Mutating a nanobody against GlcG

The target is the GlcG protein from Alphaproteobacteria, possibly a single domain of it.

Target sequence: MVALATATQIAQTAFTEGEKHGVTVMSVVVTDAGGHIRLAMRSDSQGIFGVDTATGKARTALGFNRTSLHLSKIFTDPCAVAAITAATGGAFVPLGGGVVVQQDGVTVGAAAVSGGLPDVDEAIIVAAVEAAGLTVLR

Starting nanobody (VHH): EVQLVESGGGVVQPGGSLRLSCAASGFTISRQIIAWYRQAAGIERELIASISSDKSTYYVDSVKGRFTISRDNSENTMYLQMNSLRAEDTGLYYCARSEKLLPGIIYWGQGTLVTVSS

A model of the two together, with the target as the first chain:
Amino acid sequence: MVALATATQIAQTAFTEGEKHGVTVMSVVVTDAGGHIRLAMRSDSQGIFGVDTATGKARTALGFNRTSLHLSKIFTDPCAVAAITAATGGAFVPLGGGVVVQQDGVTVGAAAVSGGLPDVDEAIIVAAVEAAGLTVLR
Amino acid sequence: EVQLVESGGGVVQPGGSLRLSCAASGFTISRQIIAWYRQAAGIERELIASISSDKSTYYVDSVKGRFTISRDNSENTMYLQMNSLRAEDTGLYYCARSEKLLPGIIYWGQGTLVTVSS
């Protein structure tokens, strides 16, 4: 399971990586393996739904064992998205930026960024997870 | 109305150069993260470069050192200078911006074709 200290490192690294991409206004969420928030950080100027969106991206990646970016390219039918959103109690956010976090091939949590372009959000969170010595399920 | 119009694509030999332009209207380019994506035949669009409001740039590894993204705020236009072109650079090039209020939504241009062949 992702400990709070590791989640803090991931979130802090994500903000540093965001600066490299010019993404300075963002939310970062790290969850445990059950999809429950271990840590959430939101930039001072980001609107309040940044954390909700990042949480949804992380939980969506965890729930399907795929990056939320891959899922965004698969789930394009609005009726299917609505059905899955309802079935998951509002947890389904198939937008890029959420990833499954693994240690030694075992899922220990999920992490997500919400702030920029979907591909950029994913690049940020992948770099942050890897800098913490963990891997992303691709 | 938000519009992004790409131009500058064409046919070039390997090792050659092209400069792509993305003319924006309906928004101020300097206040957005704006990017170039590439789509090769049979492959999904992939991000290749982006430029932020503070002019910070990002490049994927496959183009780093060969491509340069820039913008001209007075013309509301983004550019992609592509040098040392390779066959794998062939594809449709799109400029894109994110929707600030609807995260994950991308506004796309129509694309400009780049063909690298001898």
């Amino acid at each position: 399971m992702v400990a709070l200290a590791t989640a803090t490192q991931i979130a802090q690294t994500a903000f540093t990586e965001g600066e490299k991409h010019g993404v300075t206004v963002m939310s970062v969420v790290v969850t445990d393996a059950g999809g429950h928030i271990r840590l959430a950080m939101r930039s001072d100027s980001q609107g309040i739904f940044g954390v909700d969106t990042a949480t949804g991206k992380a939980r969506t990646a965890l729930g399907f064992n795929r990056t939320s970016l891959h899922l965004s390219k698969i789930f394009t039918d609005p009726c299917a998205v609505a059905a899955i959103t309802a079935a998951t109690g509002g947890a389904f956010v198939p937008l890029g930026g959420g990833v499954v976090v693994q240690q030694d091939g075992v899922t220990v949590g999920a992490a997500a960024v919400s702030g920029g372009l979907p591909d950029v959000d994913e690049a940020i969170i992948v770099a942050a997870v890897e800098a913490a010595g963990l891997t992303v399920l691709r | 109305e938000v519009q992004l119009v790409e131009s500058g694509g064409g046919v070039v030999q390997p090792g050659g150069s092209l400069r792509l332009s993305c003319a924006a209207s309906g928004f101020t380019i300097s206040r957005q993260i704006i990017a170039w994506y590439r789509q090769a035949a049979g492959i999904e669009r992939e991000l290749i470069a982006s430029i932020s409001s503070d002019k910070s740039t990002y490049y994927v590894d496959s183009v780093k050192g060969r491509f340069t993204i820039s913008r001209d705020n007075s013309e509301n236009t983004m550019y992609l200078q592509m040098n040392s072109l390779r066959a794998e650079d062939t594809g449709l090039y799109y400029c894109a911006r994110s929707e600030k209020l609807l995260p994950g939504i991308i506004y796309w241009g129509q694309g400009t074709l780049v063909t690298v062949s001898s």

All structures and binding outcomes here come from a computer model's assessment of the interface, and none has been measured.

The first mutant is L102F, in the nanobody's CDR3, and predicted binding is improved. Neither leucine nor phenylalanine keeps a consistent contact with the target at this stage. The one new contact is elsewhere, between the binder's Y58 and the target's A123, so the mutated residue's own contacts don't explain the gain. This mutant becomes the best design so far.

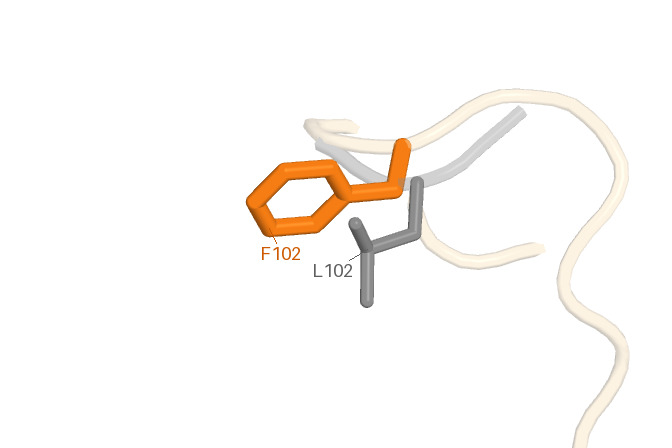
Close-up of L102F, with the old side chain in gray and the new one in orange; target residues are blue in the close-ups, but none is near enough to be drawn here. In every panel, a dashed line is a polar contact in that particular model; only those that persist from model to model count as bonds in the text.

With D54L added in CDR2, computed binding goes down. The aspartate only grazes the target's G22, the leucine only grazes the target's T24, and the binder's Y58 loses its contact with A123. A hydrophobic side chain usually pays off when it can be buried, and this one seems to find little to bury itself against. D54 stays.

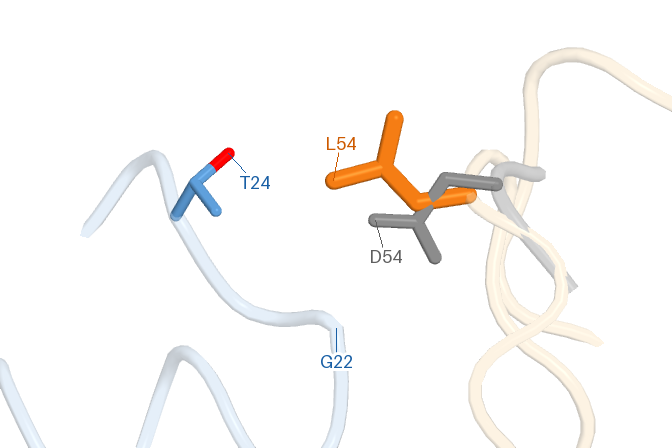
D54L, shown with target residues G22 and T24.

G104Y, in CDR3, sharply reduces predicted binding. The glycine sits just within reach of the target's L95 and P118. With tyrosine there, the model cannot place the nanobody reliably, so there are no new contacts to interpret. A large ring may simply not fit, and the mutation is dropped.

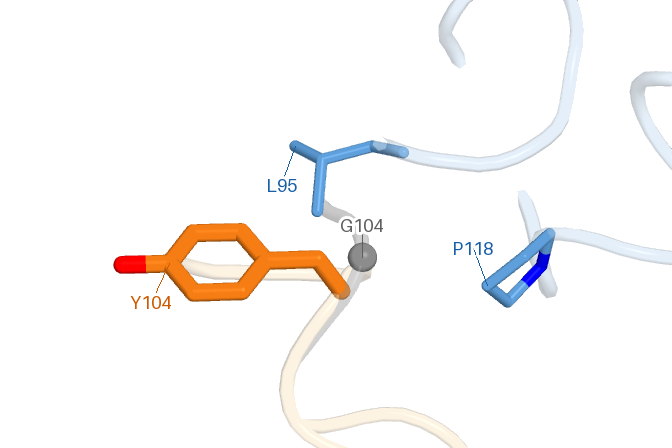
G104Y, shown with target residues L95 and P118.

Predicted affinity increases greatly with S56R, in CDR2. The serine only skims the target's E19, K20, H21 and G22, where a helix runs into a loop. Arginine lies against all four and forms a hydrogen bond to the backbone of E19. Helix ends often expose backbone carbonyls, which probably suits a long side chain tipped with hydrogen bond donors. Elsewhere, the binder's T57 gains a backbone hydrogen bond to the target's H21, and the binder's F102 settles against the target's L95. S56R is carried forward with L102F.

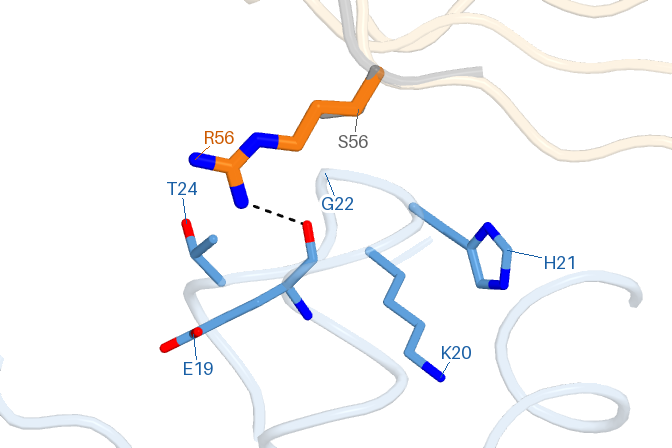
S56R beside target residues E19, K20, H21, G22 and T24.

The double mutant with A35I in CDR1 and S50I in CDR2 sends computed binding far down. Both original residues lightly touch the target's L117, and the serine also brushes V120. The mutant gives no trustworthy bound arrangement. Two beta-branched side chains may crowd this part of the binding face, but the loss can't be assigned to either one. Neither is kept.

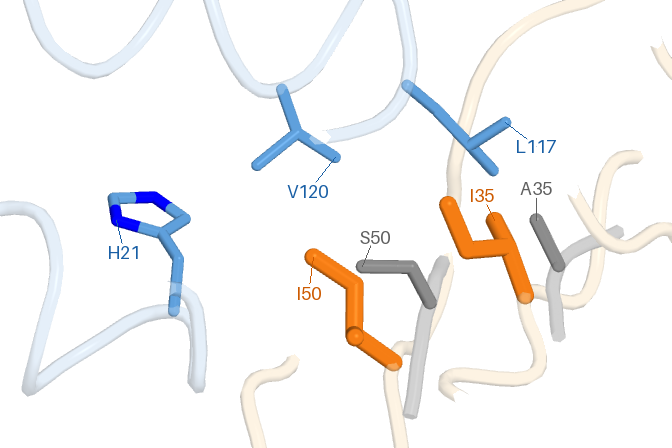
A35I and S50I, with target residues H21, L117 and V120.

For S52Y, in CDR2, predicted binding is strongly reduced. Serine rests against the target's G22, while tyrosine spreads over H21, G22 and V23. Its neighbors on the binder lose out, however: R56 stops packing against H21, T57 loses its hydrogen bond to that histidine, and Y58 leaves the target's A123. The ring appears to make its extra contacts by displacing the rest of the loop, so serine stays.

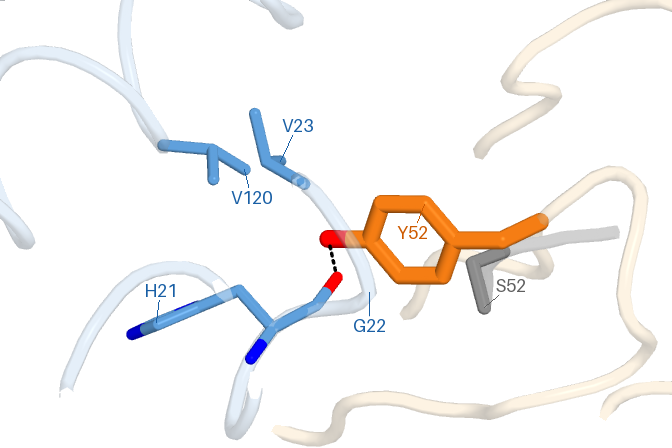
S52Y among target residues H21, G22, V23 and V120.

G104D makes computed binding go up. Where glycine hardly reaches the target, aspartate forms a salt bridge with the target's K57 and packs against L95. It also comes close to the target's negatively charged D121, but any repulsion seems to be outweighed. Given the tyrosine result, the position probably has room for a short polar group but not a bulky one. G104D joins the best design so far.

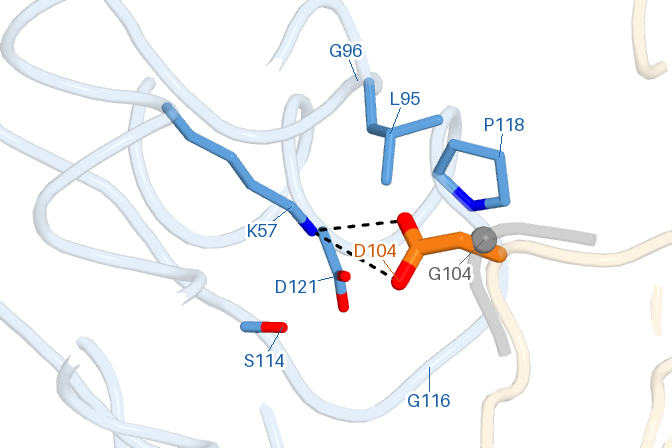
G104D with surrounding target residues, including K57, L95, P118 and D121.

S52N leaves predicted binding essentially unchanged. Asparagine trades serine's packing against the target's G22 for hydrogen bonds to the backbone of H21 and G22, while the binder's R56 loses contact with the target's K20. New hydrogen bonds often add little because they replace bonds to water, which may be the case here. The mutation is not adopted.

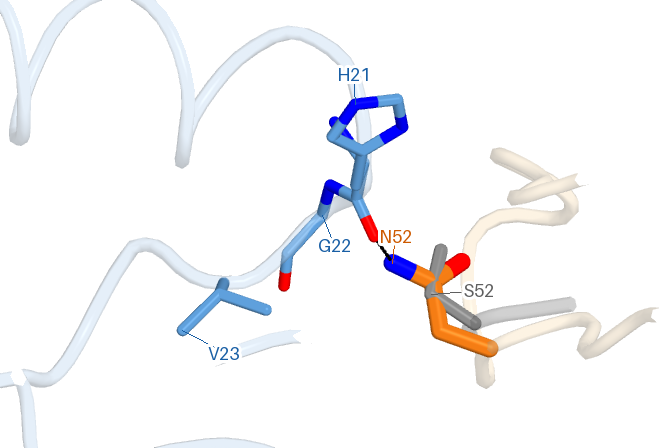
S52N next to target residues H21, G22 and V23.

With I106E, in CDR3, predicted affinity decreases steeply. Isoleucine sits against the target's L117 and P118, a nonpolar stretch of loop. Glutamate holds no lasting contact with the target, and the binder's D104 also comes away from the target's L95. The likely cause is that a carboxylate is a poor partner for this greasy surface. I106 is retained.

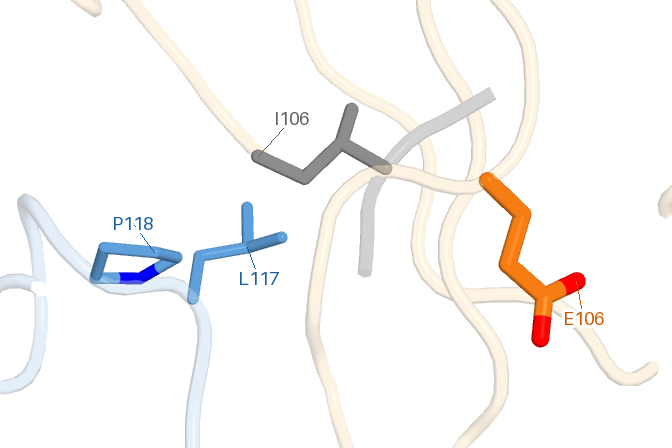
I106E, shown with target residues L117 and P118.

R31D and I33F, made together in CDR1, improve predicted binding. Position 31 has no stable target contact as either arginine or aspartate. At position 33, isoleucine touches only the target's L117, whereas phenylalanine covers G22, V23, G116 and L117, bridging two target loops. Glycines leave backbone exposed for a flat ring to lie on, which makes this a plausible source of the gain. Neither mutation is tested alone, though, and the charge reversal could also matter. Both are carried forward.

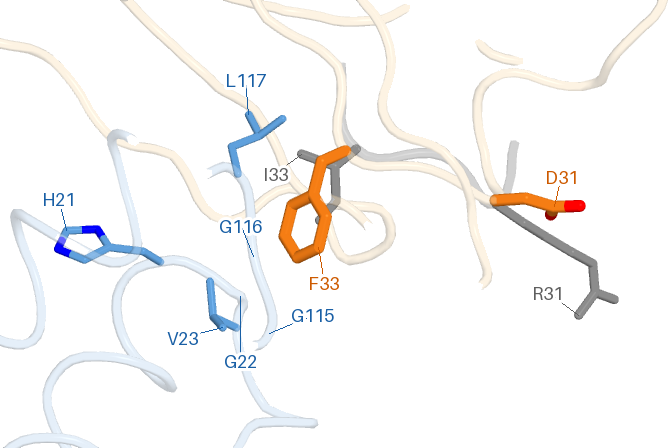
R31D and I33F, with target residues H21 to V23 and G115 to L117.

Computed binding goes down a long way with S52I. Isoleucine contacts the target's G22 just as serine does, but the binder's F33 loses G22 and V23, and its F102 loses a contact with the target's T53. The binder's R56 gains packing and a salt bridge with the target's E19, evidently without making up the difference. As with tyrosine, bulk here seems to unsettle other contacts, and the mutant is discarded.

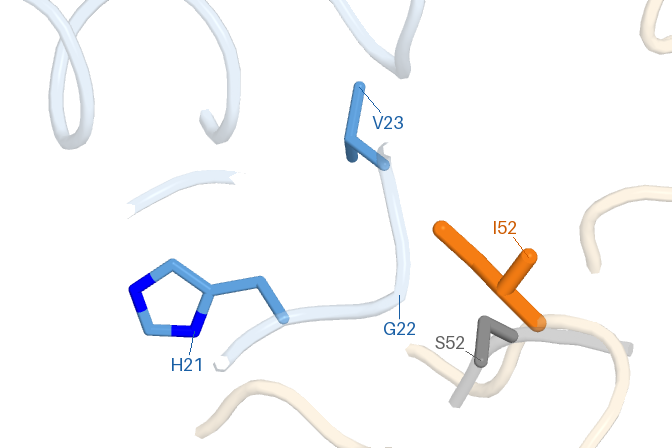
S52I beside target residues H21, G22 and V23.

Predicted affinity stays about level with S50M. Serine scarcely reaches the target's L117 and V120, while methionine packs against both and against H21. The binder's R56 also picks up a salt bridge with the target's E19. A flexible hydrophobic chain apparently fits here, but the contacts don't explain why it brings no benefit. The best design so far keeps S50.

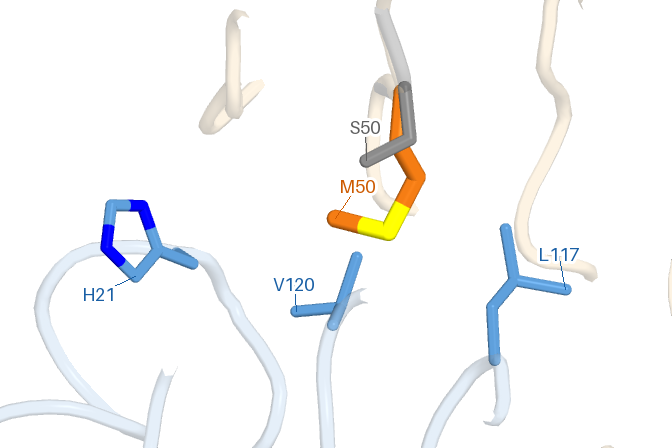
S50M, shown with target residues H21, L117 and V120.

When Y58T in CDR2 is combined with P103W in CDR3, predicted binding is greatly reduced. Tyrosine spans the target's H21, V120 and A123, whereas threonine keeps only H21, adding a hydrogen bond to it. Proline rests on the target's G115 and G116, and tryptophan extends that to Q46, G50 and S114, with a hydrogen bond to S114. Meanwhile the binder's F33 loses G116, its R56 loses K20, and its T57 loses the hydrogen bond to H21. Lost tyrosine packing, displacement by the tryptophan, or both could be responsible. Neither mutation is kept.

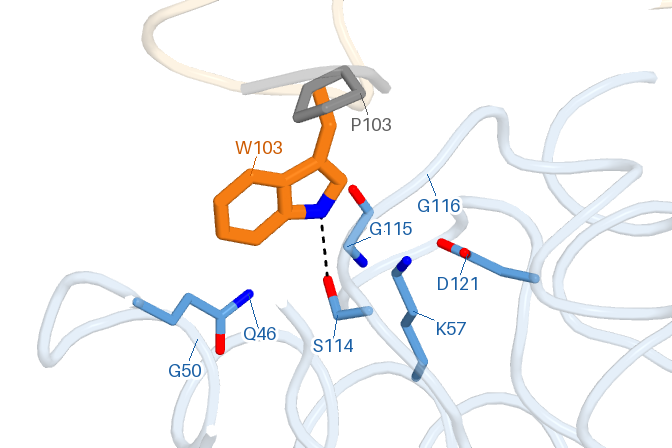
P103W with nearby target residues, including Q46, G50, S114, G115 and G116.

S52R decreases predicted affinity. Arginine replaces serine's packing against the target's G22 with a hydrogen bond to that residue's backbone, and the binder's R56 gains a salt bridge with the target's E19. Those contacts alone don't account for the decline, although it fits the idea that this position has little room. Serine is retained.

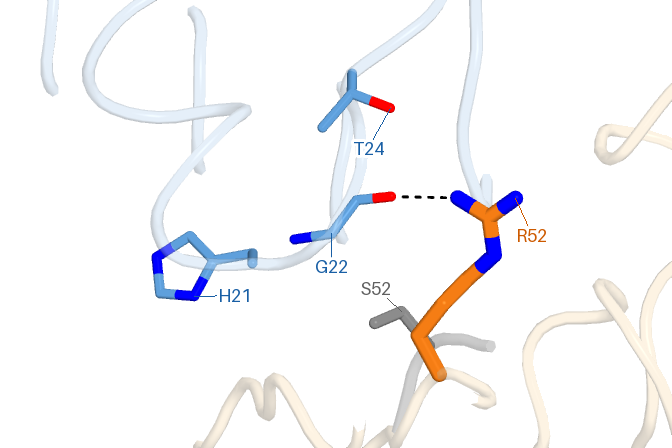
S52R near target residues H21, G22 and T24.

With D104S, computed binding holds roughly steady. Serine forms a hydrogen bond with the target's K57 in place of the salt bridge and still packs against L95, while the binder's R56 loses the target's K20. A negative charge therefore looks dispensable, perhaps because its attraction to K57 is partly offset by repulsion from the target's D121. D104 remains in place.

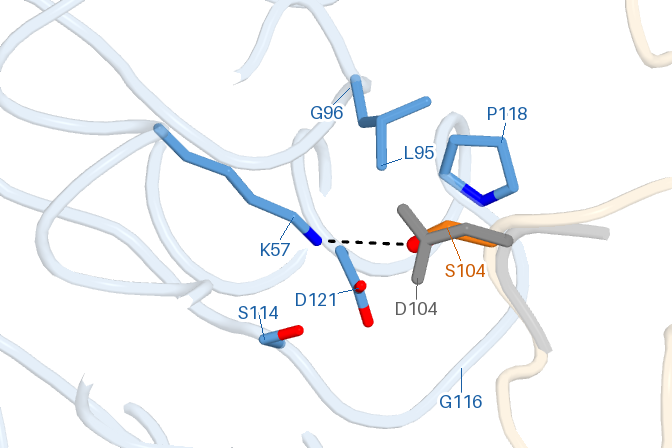
D104S with surrounding target residues, including K57, L95 and D121.

Predicted binding is about the same for P103H. Like proline, histidine lies against the target's G115 and G116, and it adds a hydrogen bond to the backbone of G115. Either compact ring seems to cover these glycines adequately, with the extra bond worth little. Proline stays.

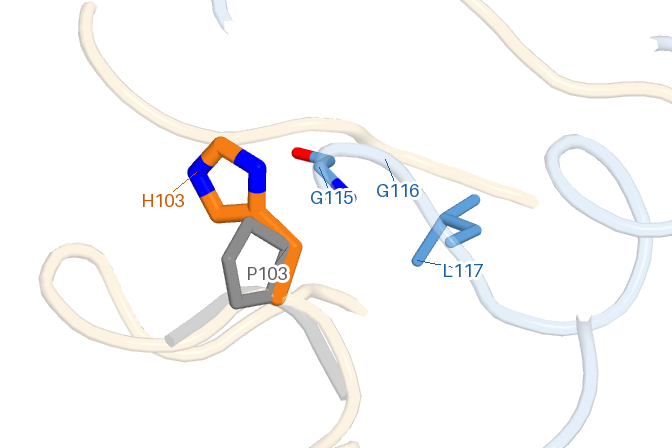
P103H beside target residues G115, G116 and L117.

Y58L brings computed binding down. Leucine keeps tyrosine's contacts with the target's H21 and V120 but does not reach A123. The binder's S98 gains a contact with the target's L117, while its F33 loses G116. Hydrophobic character alone seems insufficient here, and the reach of the tyrosine ring probably matters. Y58 is kept.

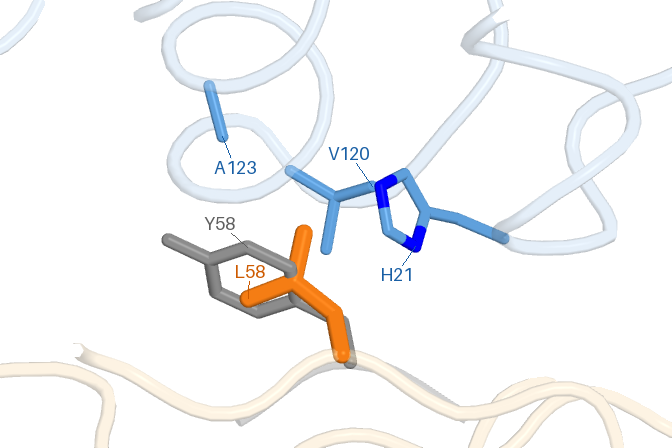
Y58L, shown with target residues H21, V120 and A123.

The best design overall carries R31D, I33F, S56R, L102F and G104D. Its predicted binding is greatly improved over the starting nanobody, and its interface is modelled with confidence.

Final sequence: EVQLVESGGGVVQPGGSLRLSCAASGFTISDQFIAWYRQAAGIERELIASISSDKRTYYVDSVKGRFTISRDNSENTMYLQMNSLRAEDTGLYYCARSEKLFPDIIYWGQGTLVTVSS

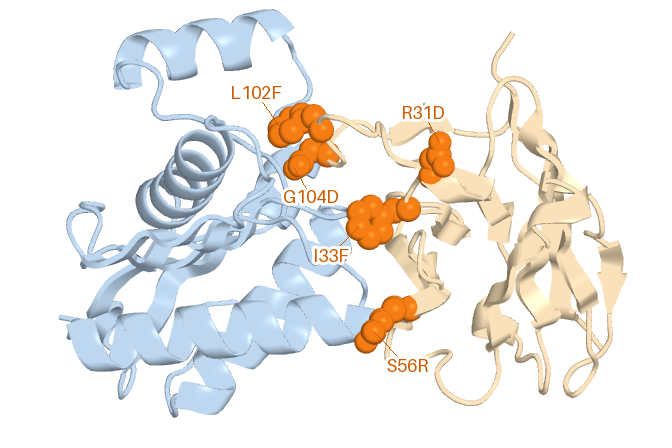
The final complex, with the target in pale blue, the nanobody in pale orange and the side chains that differ from the start as orange spheres.

For this face of GlcG, the predictions favor aromatic and hydrophobic side chains over the exposed loops and the adjoining helix. The binder's F33 bridges the target's G22, V23, G116 and L117, its Y58 spans H21, V120 and A123, and its I106 covers L117 and P118. Also in CDR3, F102 rests on the target's T53 and L95, and a compact ring at 103 covers G115 and G116.

The favored polar contacts come from an arginine at binder position 56, reaching the target's backbone at E19, and a short aspartate or serine at 104, facing the target's K57. The binder's T57 bonds to H21 through its backbone, while framework residues Y37 and L47 meet the target's D119 and E44 meets K73, though none of those positions is tested by mutation.

The predictions also favor keeping binder position 52 small and polar, as serine or asparagine. They argue against tyrosine at 104, glutamate at 106, leucine at 54 or 58, and the pairs A35I with S50I and Y58T with P103W. A larger side chain that touches more of the target can still lower predicted binding, so check what happens to the contacts around it.